The target is a universal stress protein from a Cyclobacteriaceae bacterium.

Target sequence: MKIMIASDLSENSLLMIEEGVKLARQLNGAVWIIHVVDNTSQYSNLAPGLPKVWNWEEIEQYAIEFLTRETQKYGDVDKEVMVRIGDPKKEIIEQATKLDISYLIIGTHGNTGLSHWVMGSNAEYLIRHATVPVIVVPYKKEAH

Starting nanobody, numbered sequentially along the chain: EVQLVESGGGLVQAGGSLRLSCVASGIDFGNGLLAWYRQPPGNERDWVATIYGLITFYADSVKGRFTVSRDNAKNTLYLQMNSLEPEDTATYYCWDGKHEIWGQGTLVTVSS

Predicted structure:
Amino acid sequence: MKIMIASDLSENSLLMIEEGVKLARQLNGAVWIIHVVDNTSQYSNLAPGLPKVWNWEEIEQYAIEFLTRETQKYGDVDKEVMVRIGDPKKEIIEQATKLDISYLIIGTHGNTGLSHWVMGSNAEYLIRHATVPVIVVPYKKEAH
Amino acid sequence: EVQLVESGGGLVQAGGSLRLSCVASGIDFGNGLLAWYRQPPGNERDWVATIYGLITFYADSVKGRFTVSRDNAKNTLYLQMNSLEPEDTATYYCWDGKHEIWGQGTLVTVSS
């Protein structure tokens, strides 16, 4: 049994990873933690004379290091960290299919300017188009 | 209307500190790619600092002196600038990589 957790590298996604690990323990399953570096806009190529283009591979490497460090504490569960570069919603579906994922765990994110949260466009797309069961974990700011 | 509005610039003595703010309206920053750039007088716009999720990166010239952060509840990006030098004199710009938008800039002048 394989559980995939989509992380946006936020504090909320760290809490979501904890929930996904709890589920994996109950199912005696393995965990895949995926982050997709969204490279669908490369501003420096569209505005000549502006600063250097970001090295997406450098951001990818830092994301790998971050997730590896933040998940070291889950040594009792078989886990893999995966970082892709591309369109988050399409990459997540593609990888979930390729890896034969049993459950896809996604978060929602709230509107930071308001007192309530709103489903993000990637989460909406994943709910509508995923070919695997989707588990949605709501945003928690104060998980003490 | 979608816009980024920087504030907190001004005149400061060398060795001083300033905190810049960039408030977004019409969009949410979320945990996406955000950056500070600066344009010294008569020069091109240079990269200063980037934040992506919880991860931060800095140009070598500002490492240890500048700290980038974000407050998603206030939809605001910050740049804390310490130990300012005359070479830090520039117009500072906020940039949102996902939405491909820039702010109008805030001027920082560091006098010796």

All structures and binding effects here are computed, and only experiments could confirm them.

Would D to G at position 28, N to R at 31 and Y to N at 52 likely compromise the binder's hold? D28 grazes target N111 and T112, and N31 touches target D8 and S10. Y52, in CDR2, lies against target L9, V37 and I59 and hydrogen-bonds to H35.

Prediction: Yes, severely. The model cannot place this candidate reliably. Losing the well-connected tyrosine is a plausible cause, though the three substitutions cannot be separated.

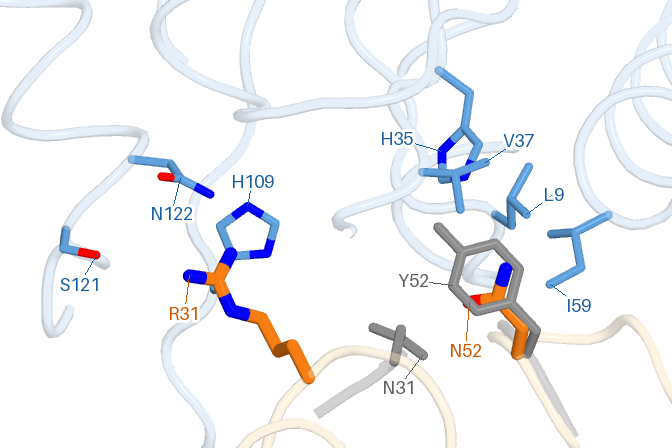
Y to N at 52 and N to R at 31 near target L9, H35 and I59, with old side chains gray, new ones orange and target residues blue. In every panel, a dashed line is a polar contact in that particular model; some don't hold up in repeat predictions, and the text doesn't count them.

What is the verdict on T to I at position 50 with K to R at 98: tighter, looser or the same? T50 rests on target W54, and K98, in CDR3, forms a salt bridge with target D38.

Prediction: About the same, so the starting design remains the running best. I50 touches target P51 as well as W54, while R98 only brushes target D38, S41 and Y43. Extra packing may offset the lost salt bridge.

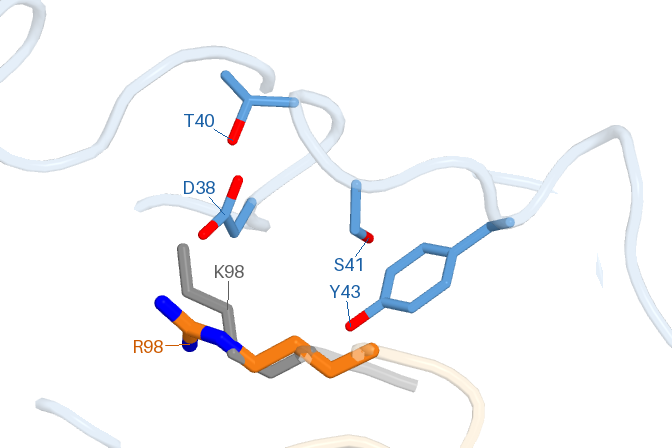
K to R at 98, with target D38, S41 and Y43.

Does Y to G at position 52 with G to K at 97 improve binding? Y52 holds its hydrogen bond to target H35, while G97 has no steady partner.

Prediction: No, binding worsens. The binder sits differently, with K97 reaching target D8, L9 and L46, and G52 just skimming target Y62. These contacts apparently cannot replace the aromatic ring.

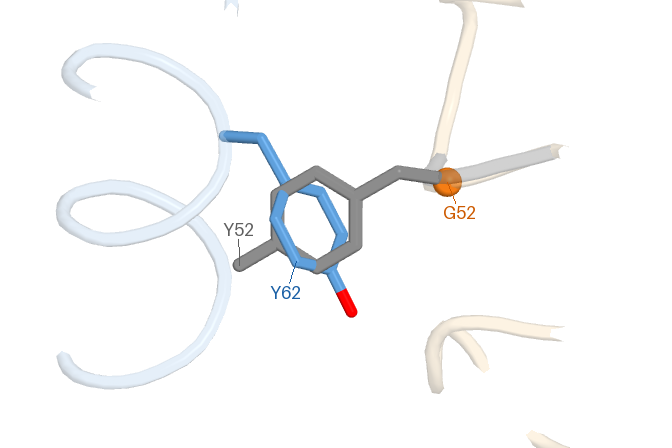
Y to G at 52 near target Y62, with the old binder overlaid on the new pose.

Would Y to T at position 52 with G to S at 53 likely weaken the hold? Beside the tyrosine's site on target H35, G53 lightly touches target D8 and L9.

Prediction: Yes, greatly, and no dependable binding arrangement emerges. Threonine keeps a hydroxyl but probably lacks tyrosine's reach and broad packing surface.

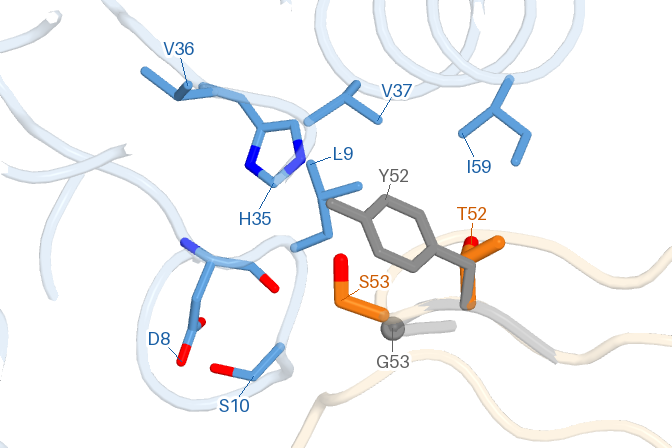
Y to T at 52 and G to S at 53, overlaid on the earlier pose, with target D8, L9 and H35.

Tighter, looser or the same for D to G at position 28 with F to I at 57? D28 grazes target N111 and T112, and F57, in CDR2, contacts target W54, I59 and Y62.

Prediction: Tighter, and this candidate becomes the running best. I57 keeps target W54 and Y62, while G28 hardly engages. The binder shifts, bringing its L54 against target L14 and its K98 into a hydrogen bond with target T40, though N31 loses its contacts. A smaller residue at 57 may allow better seating, but the glycine could also contribute.

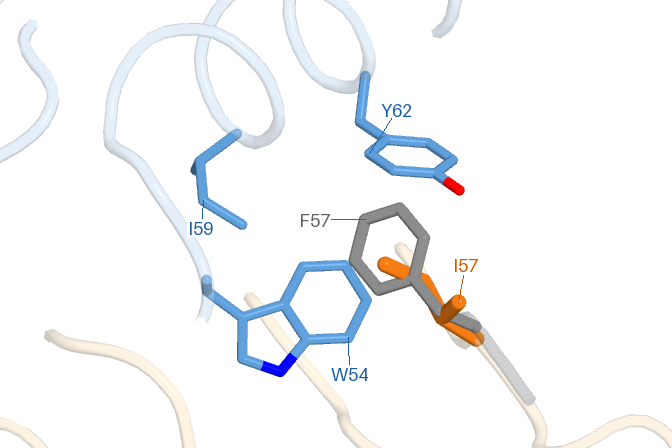
F to I at 57, with target W54, I59 and Y62.

Do G to D at position 30, L to M at 54 and I to L at 55 improve binding? G30 has no steady contact. L54 makes a backbone hydrogen bond with target L9 and touches S10, E11, L14 and F66. I55 leans on target Y62 and F66.

Prediction: No, binding is far worse. M54 keeps the backbone bond but loses target L14, L55 adds target L9, and D30 stays unengaged. K98 loses its bond to target T40. These modest changes do not readily explain so large a drop.

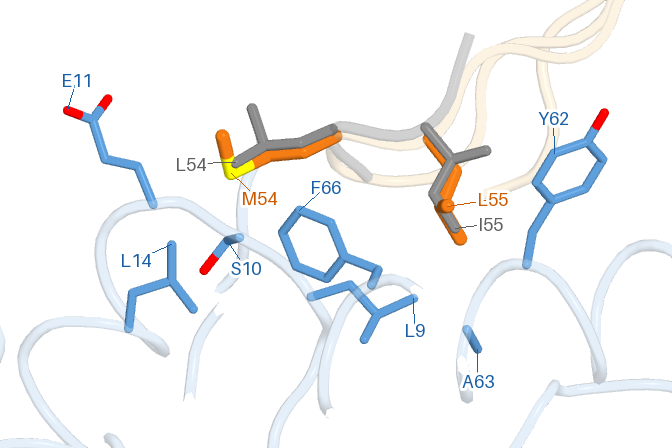
L to M at 54 and I to L at 55, with target L9, L14, Y62 and F66.

Would Y to R at position 52 with I to L at 55 likely compromise the hold? Y52 contacts target L9, H35 and I59, and I55 contacts target Y62 and F66.

Prediction: Yes, badly, leaving the binder's placement uncertain. Arginine's charge probably suits this largely nonpolar patch poorly, although the leucine may share the blame.

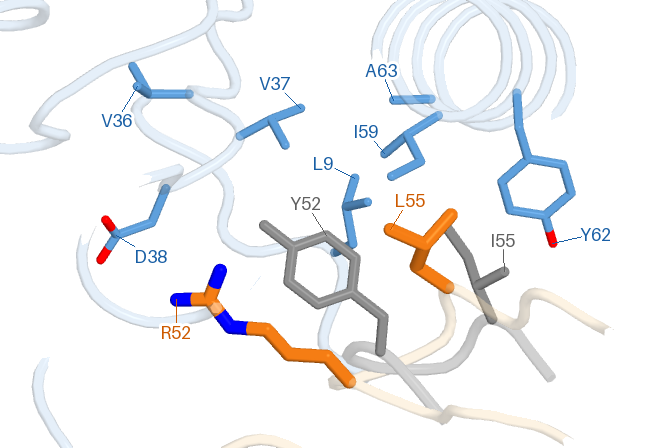
Y to R at 52 and I to L at 55, with target L9, I59 and Y62.

Your verdict on G to E at position 97 with E to Q at 100: tighter, looser or the same? In CDR3, G97 lacks a stable partner and E100 hydrogen-bonds to target S41.

Prediction: Tighter, giving a new running best. E97 takes over the bond to target S41 and lies against W56, while Q100 meets target Y43. Engaging these two aromatic residues may outweigh the loss of K98's bond to target T40.

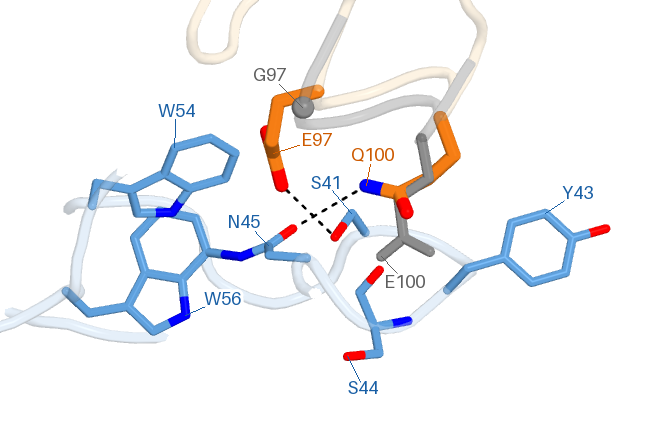
G to E at 97 and E to Q at 100, with target S41, Y43 and W56.

Does A to G at position 35 with Y to R at 52 improve binding? Binder A35 has no steady target contact, whereas Y52 meets target L9, H35 and I59.

Prediction: No, it makes binding much worse, with no trustworthy complex. Arginine at 52 has now fared poorly alongside two different substitutions, which points to the missing tyrosine.

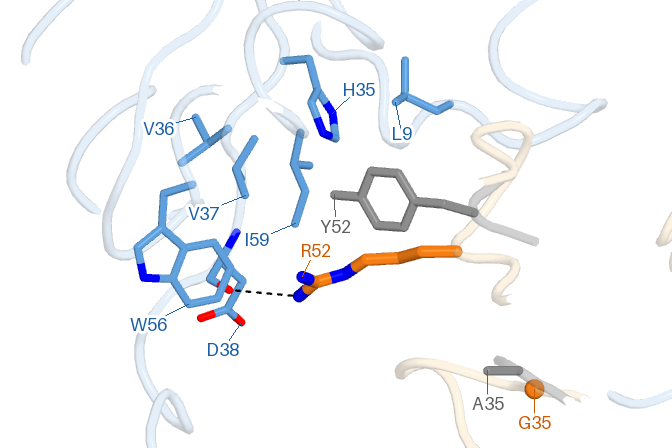
Y to R at 52 and A to G at 35, with target L9, H35 and I59.

Would F to H at position 29, G to K at 30 and I to Y at 55 likely loosen the hold? F29 and G30 make no lasting contacts, while I55 sits against Y62, A63 and F66 on a target helix.

Prediction: Yes, it likely loosens. Y55 hydrogen-bonds to target E58 and touches I59 and Y62, while K30 grazes target H109. The binder shifts, and its L54 loses the backbone bond to target L9. The larger ring may push CDR2 out of position.

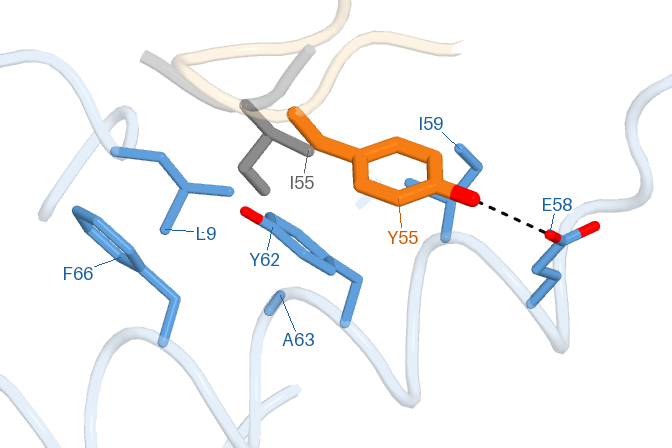
I to Y at 55, with target E58, I59, Y62 and F66.

Is binding tighter, looser or the same with G to D at position 30 and I to T at 55? G30 is unengaged, and I55 touches target Y62, A63 and F66.

Prediction: Much looser. T55 retains only target Y62, D30 brushes target N111, and K98 loses its salt bridge to target D38. Threonine may be too small and polar for this helix face, though the aspartate could also be costly.

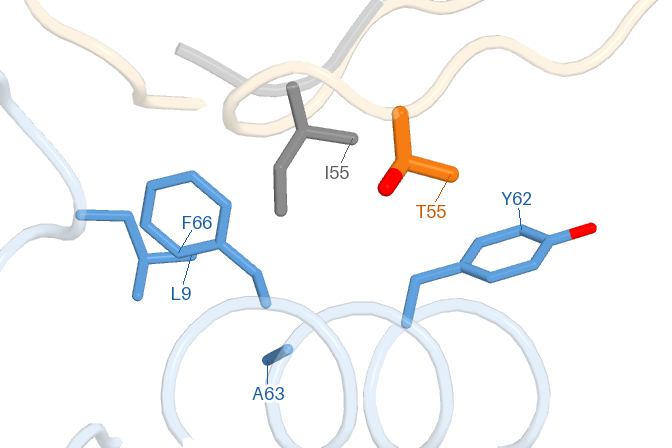
I to T at 55, with target Y62, A63 and F66.

Does L to S at position 54 with W to N at 95 improve binding? L54 bonds to the backbone of target L9 and covers S10, E11, L14 and F66. W95 only skims target W54.

Prediction: No, binding weakens. S54 keeps the backbone bond and target F66, and adds hydrogen bonds to the target backbone at L9 and E11. N95 has no steady contact, and E97 loses target W56. The added polar bonds seemingly do not repay the lost packing.

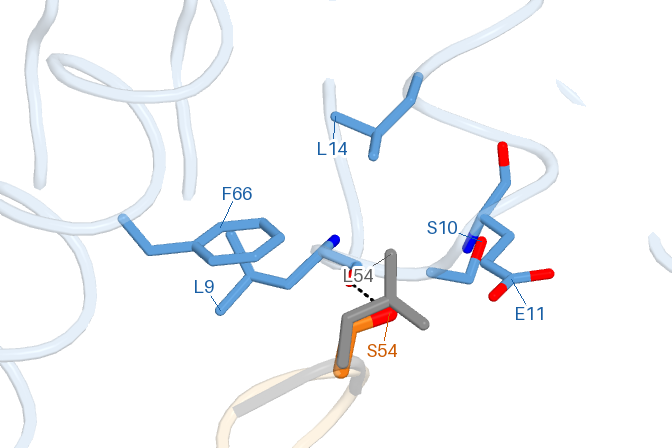
L to S at 54, with target L9, E11, L14 and F66.

Would G to R at position 30 with I to Y at 57 likely compromise the hold? G30 has no regular partner, and I57 rests against target Y62.

Prediction: Yes, heavily. Yet Y57 still meets target Y62, R30 stays unengaged, and N31 gains contact with target D8. The contacts do not explain this result.

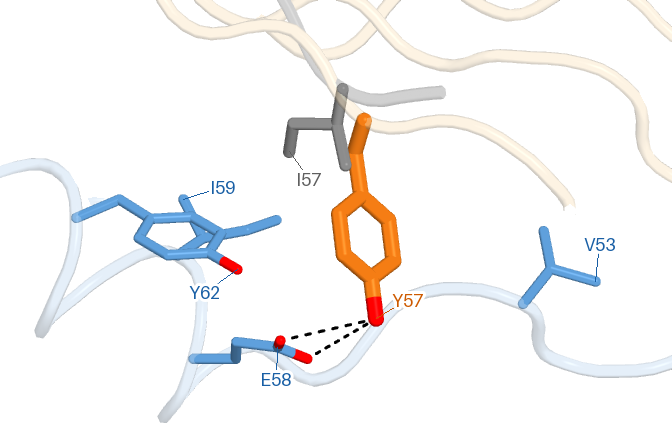
I to Y at 57, with target V53, E58, I59 and Y62.

Tighter, looser or the same for G to D at position 53, W to F at 95 and K to I at 98? G53 grazes target D8 and L9, W95 grazes target W54, and K98 pairs with target D38.

Prediction: Far looser, and the model settles on no reliable arrangement. Isoleucine cannot form the salt bridge, and an aspartate near target D8 may be repelled, but neither effect is isolated.

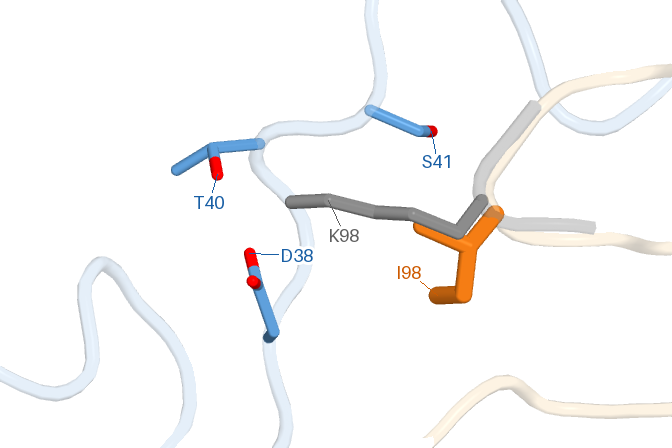
K to I at 98, overlaid on the earlier pose, with target D38, T40 and S41.

Does F to N at position 29 with L to F at 54 improve binding? F29 has no steady contact, while L54 bonds to target L9 and touches S10, E11, L14 and F66.

Prediction: No, it is far worse. F54 loses the backbone bond and target L14, and N29 merely brushes target N111. Binder L33, I55 and K98 lose contacts too, suggesting that the rigid ring unsettles the wider interface.

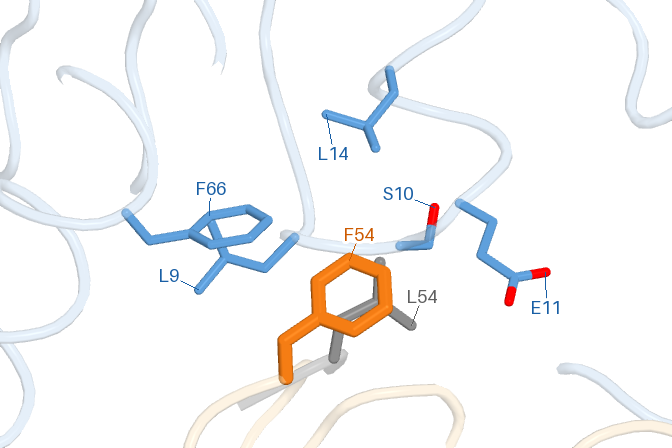
L to F at 54, with target L9, E11, L14 and F66.

Would G to D at position 28, N to W at 31 and L to N at 34 likely compromise the hold? In CDR1, N31 lightly touches target N122, and the other two have no steady contacts.

Prediction: Unlikely; the hold probably tightens, and this candidate becomes the running best. W31 lies against target S10, while N34 and the restored D28 stay unengaged. The broad tryptophan ring may supply the gain, though the other substitutions could influence loop shape.

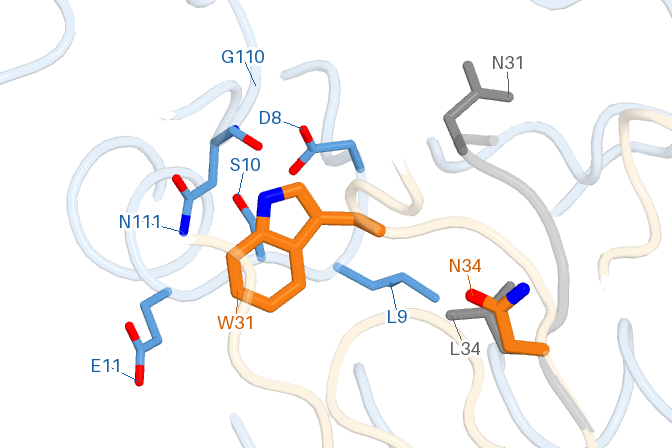
N to W at 31 and L to N at 34 with target D8, S10 and N111, the old binder overlaid on the new pose.

What is the verdict on T to P at position 50, L to W at 54 and I to L at 57: tighter, looser or the same? T50 hydrogen-bonds to target W54, and I57 meets target Y62. Binder L54 bonds to target L9 and touches S10, E11 and F66.

Prediction: Much looser. P50 still touches target W54 but loses the hydrogen bond, and L57 trades target Y62 for W54. The binder's new tryptophan keeps target E11 and F66 but loses the backbone bond. Its bulk and the proline's rigidity may both distort CDR2.

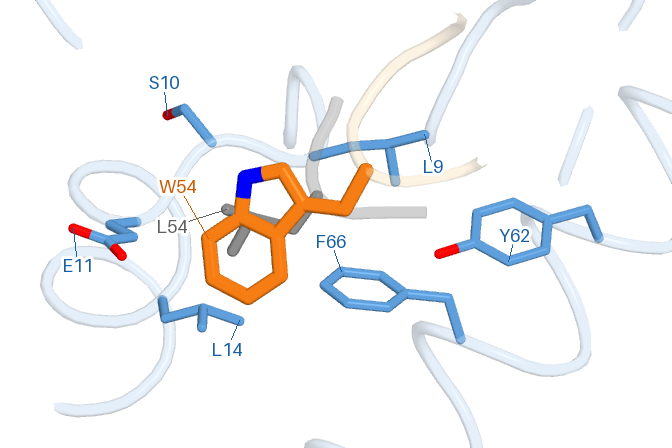
L to W at binder position 54, with target L9, E11 and F66.

The best candidate overall carries N to W at position 31, L to N at 34, F to I at 57, G to E at 97 and E to Q at 100. Its interface is modelled with confidence, and it is predicted to bind far better than the start.

Final sequence: EVQLVESGGGLVQAGGSLRLSCVASGIDFGWGLNAWYRQPPGNERDWVATIYGLITIYADSVKGRFTVSRDNAKNTLYLQMNSLEPEDTATYYCWDEKHQIWGQGTLVTVSS

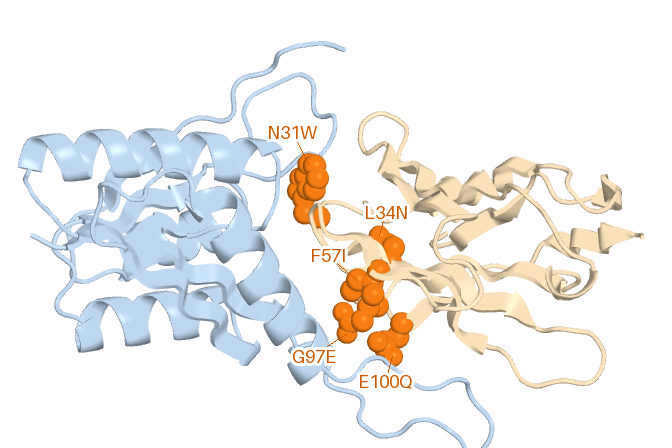
The final complex, with the target pale blue, the binder pale orange and side chains that differ from the start as orange spheres.

So what does this target want? Because substitutions always come in groups here, preferences at single positions are inferences. The predictions favor a CDR2 built around Y52, whose ring covers target L9 and I59 while it hydrogen-bonds to target H35. They favor medium-sized aliphatic residues nearby: L54 with its backbone bond to target L9, I55 against target Y62 and F66, and I57 against target Y62.

Around that core, they favor W31 on target S10, E97 on target S41 and W56, and Q100 on target Y43, with W47 and T50 holding target W54. They disfavor candidates that replace Y52, put a side chain on G53, or make positions 54, 55 or 57 aromatic. Small polar residues at 54 or 55 also fare poorly, and even conservative substitutions there deserve caution.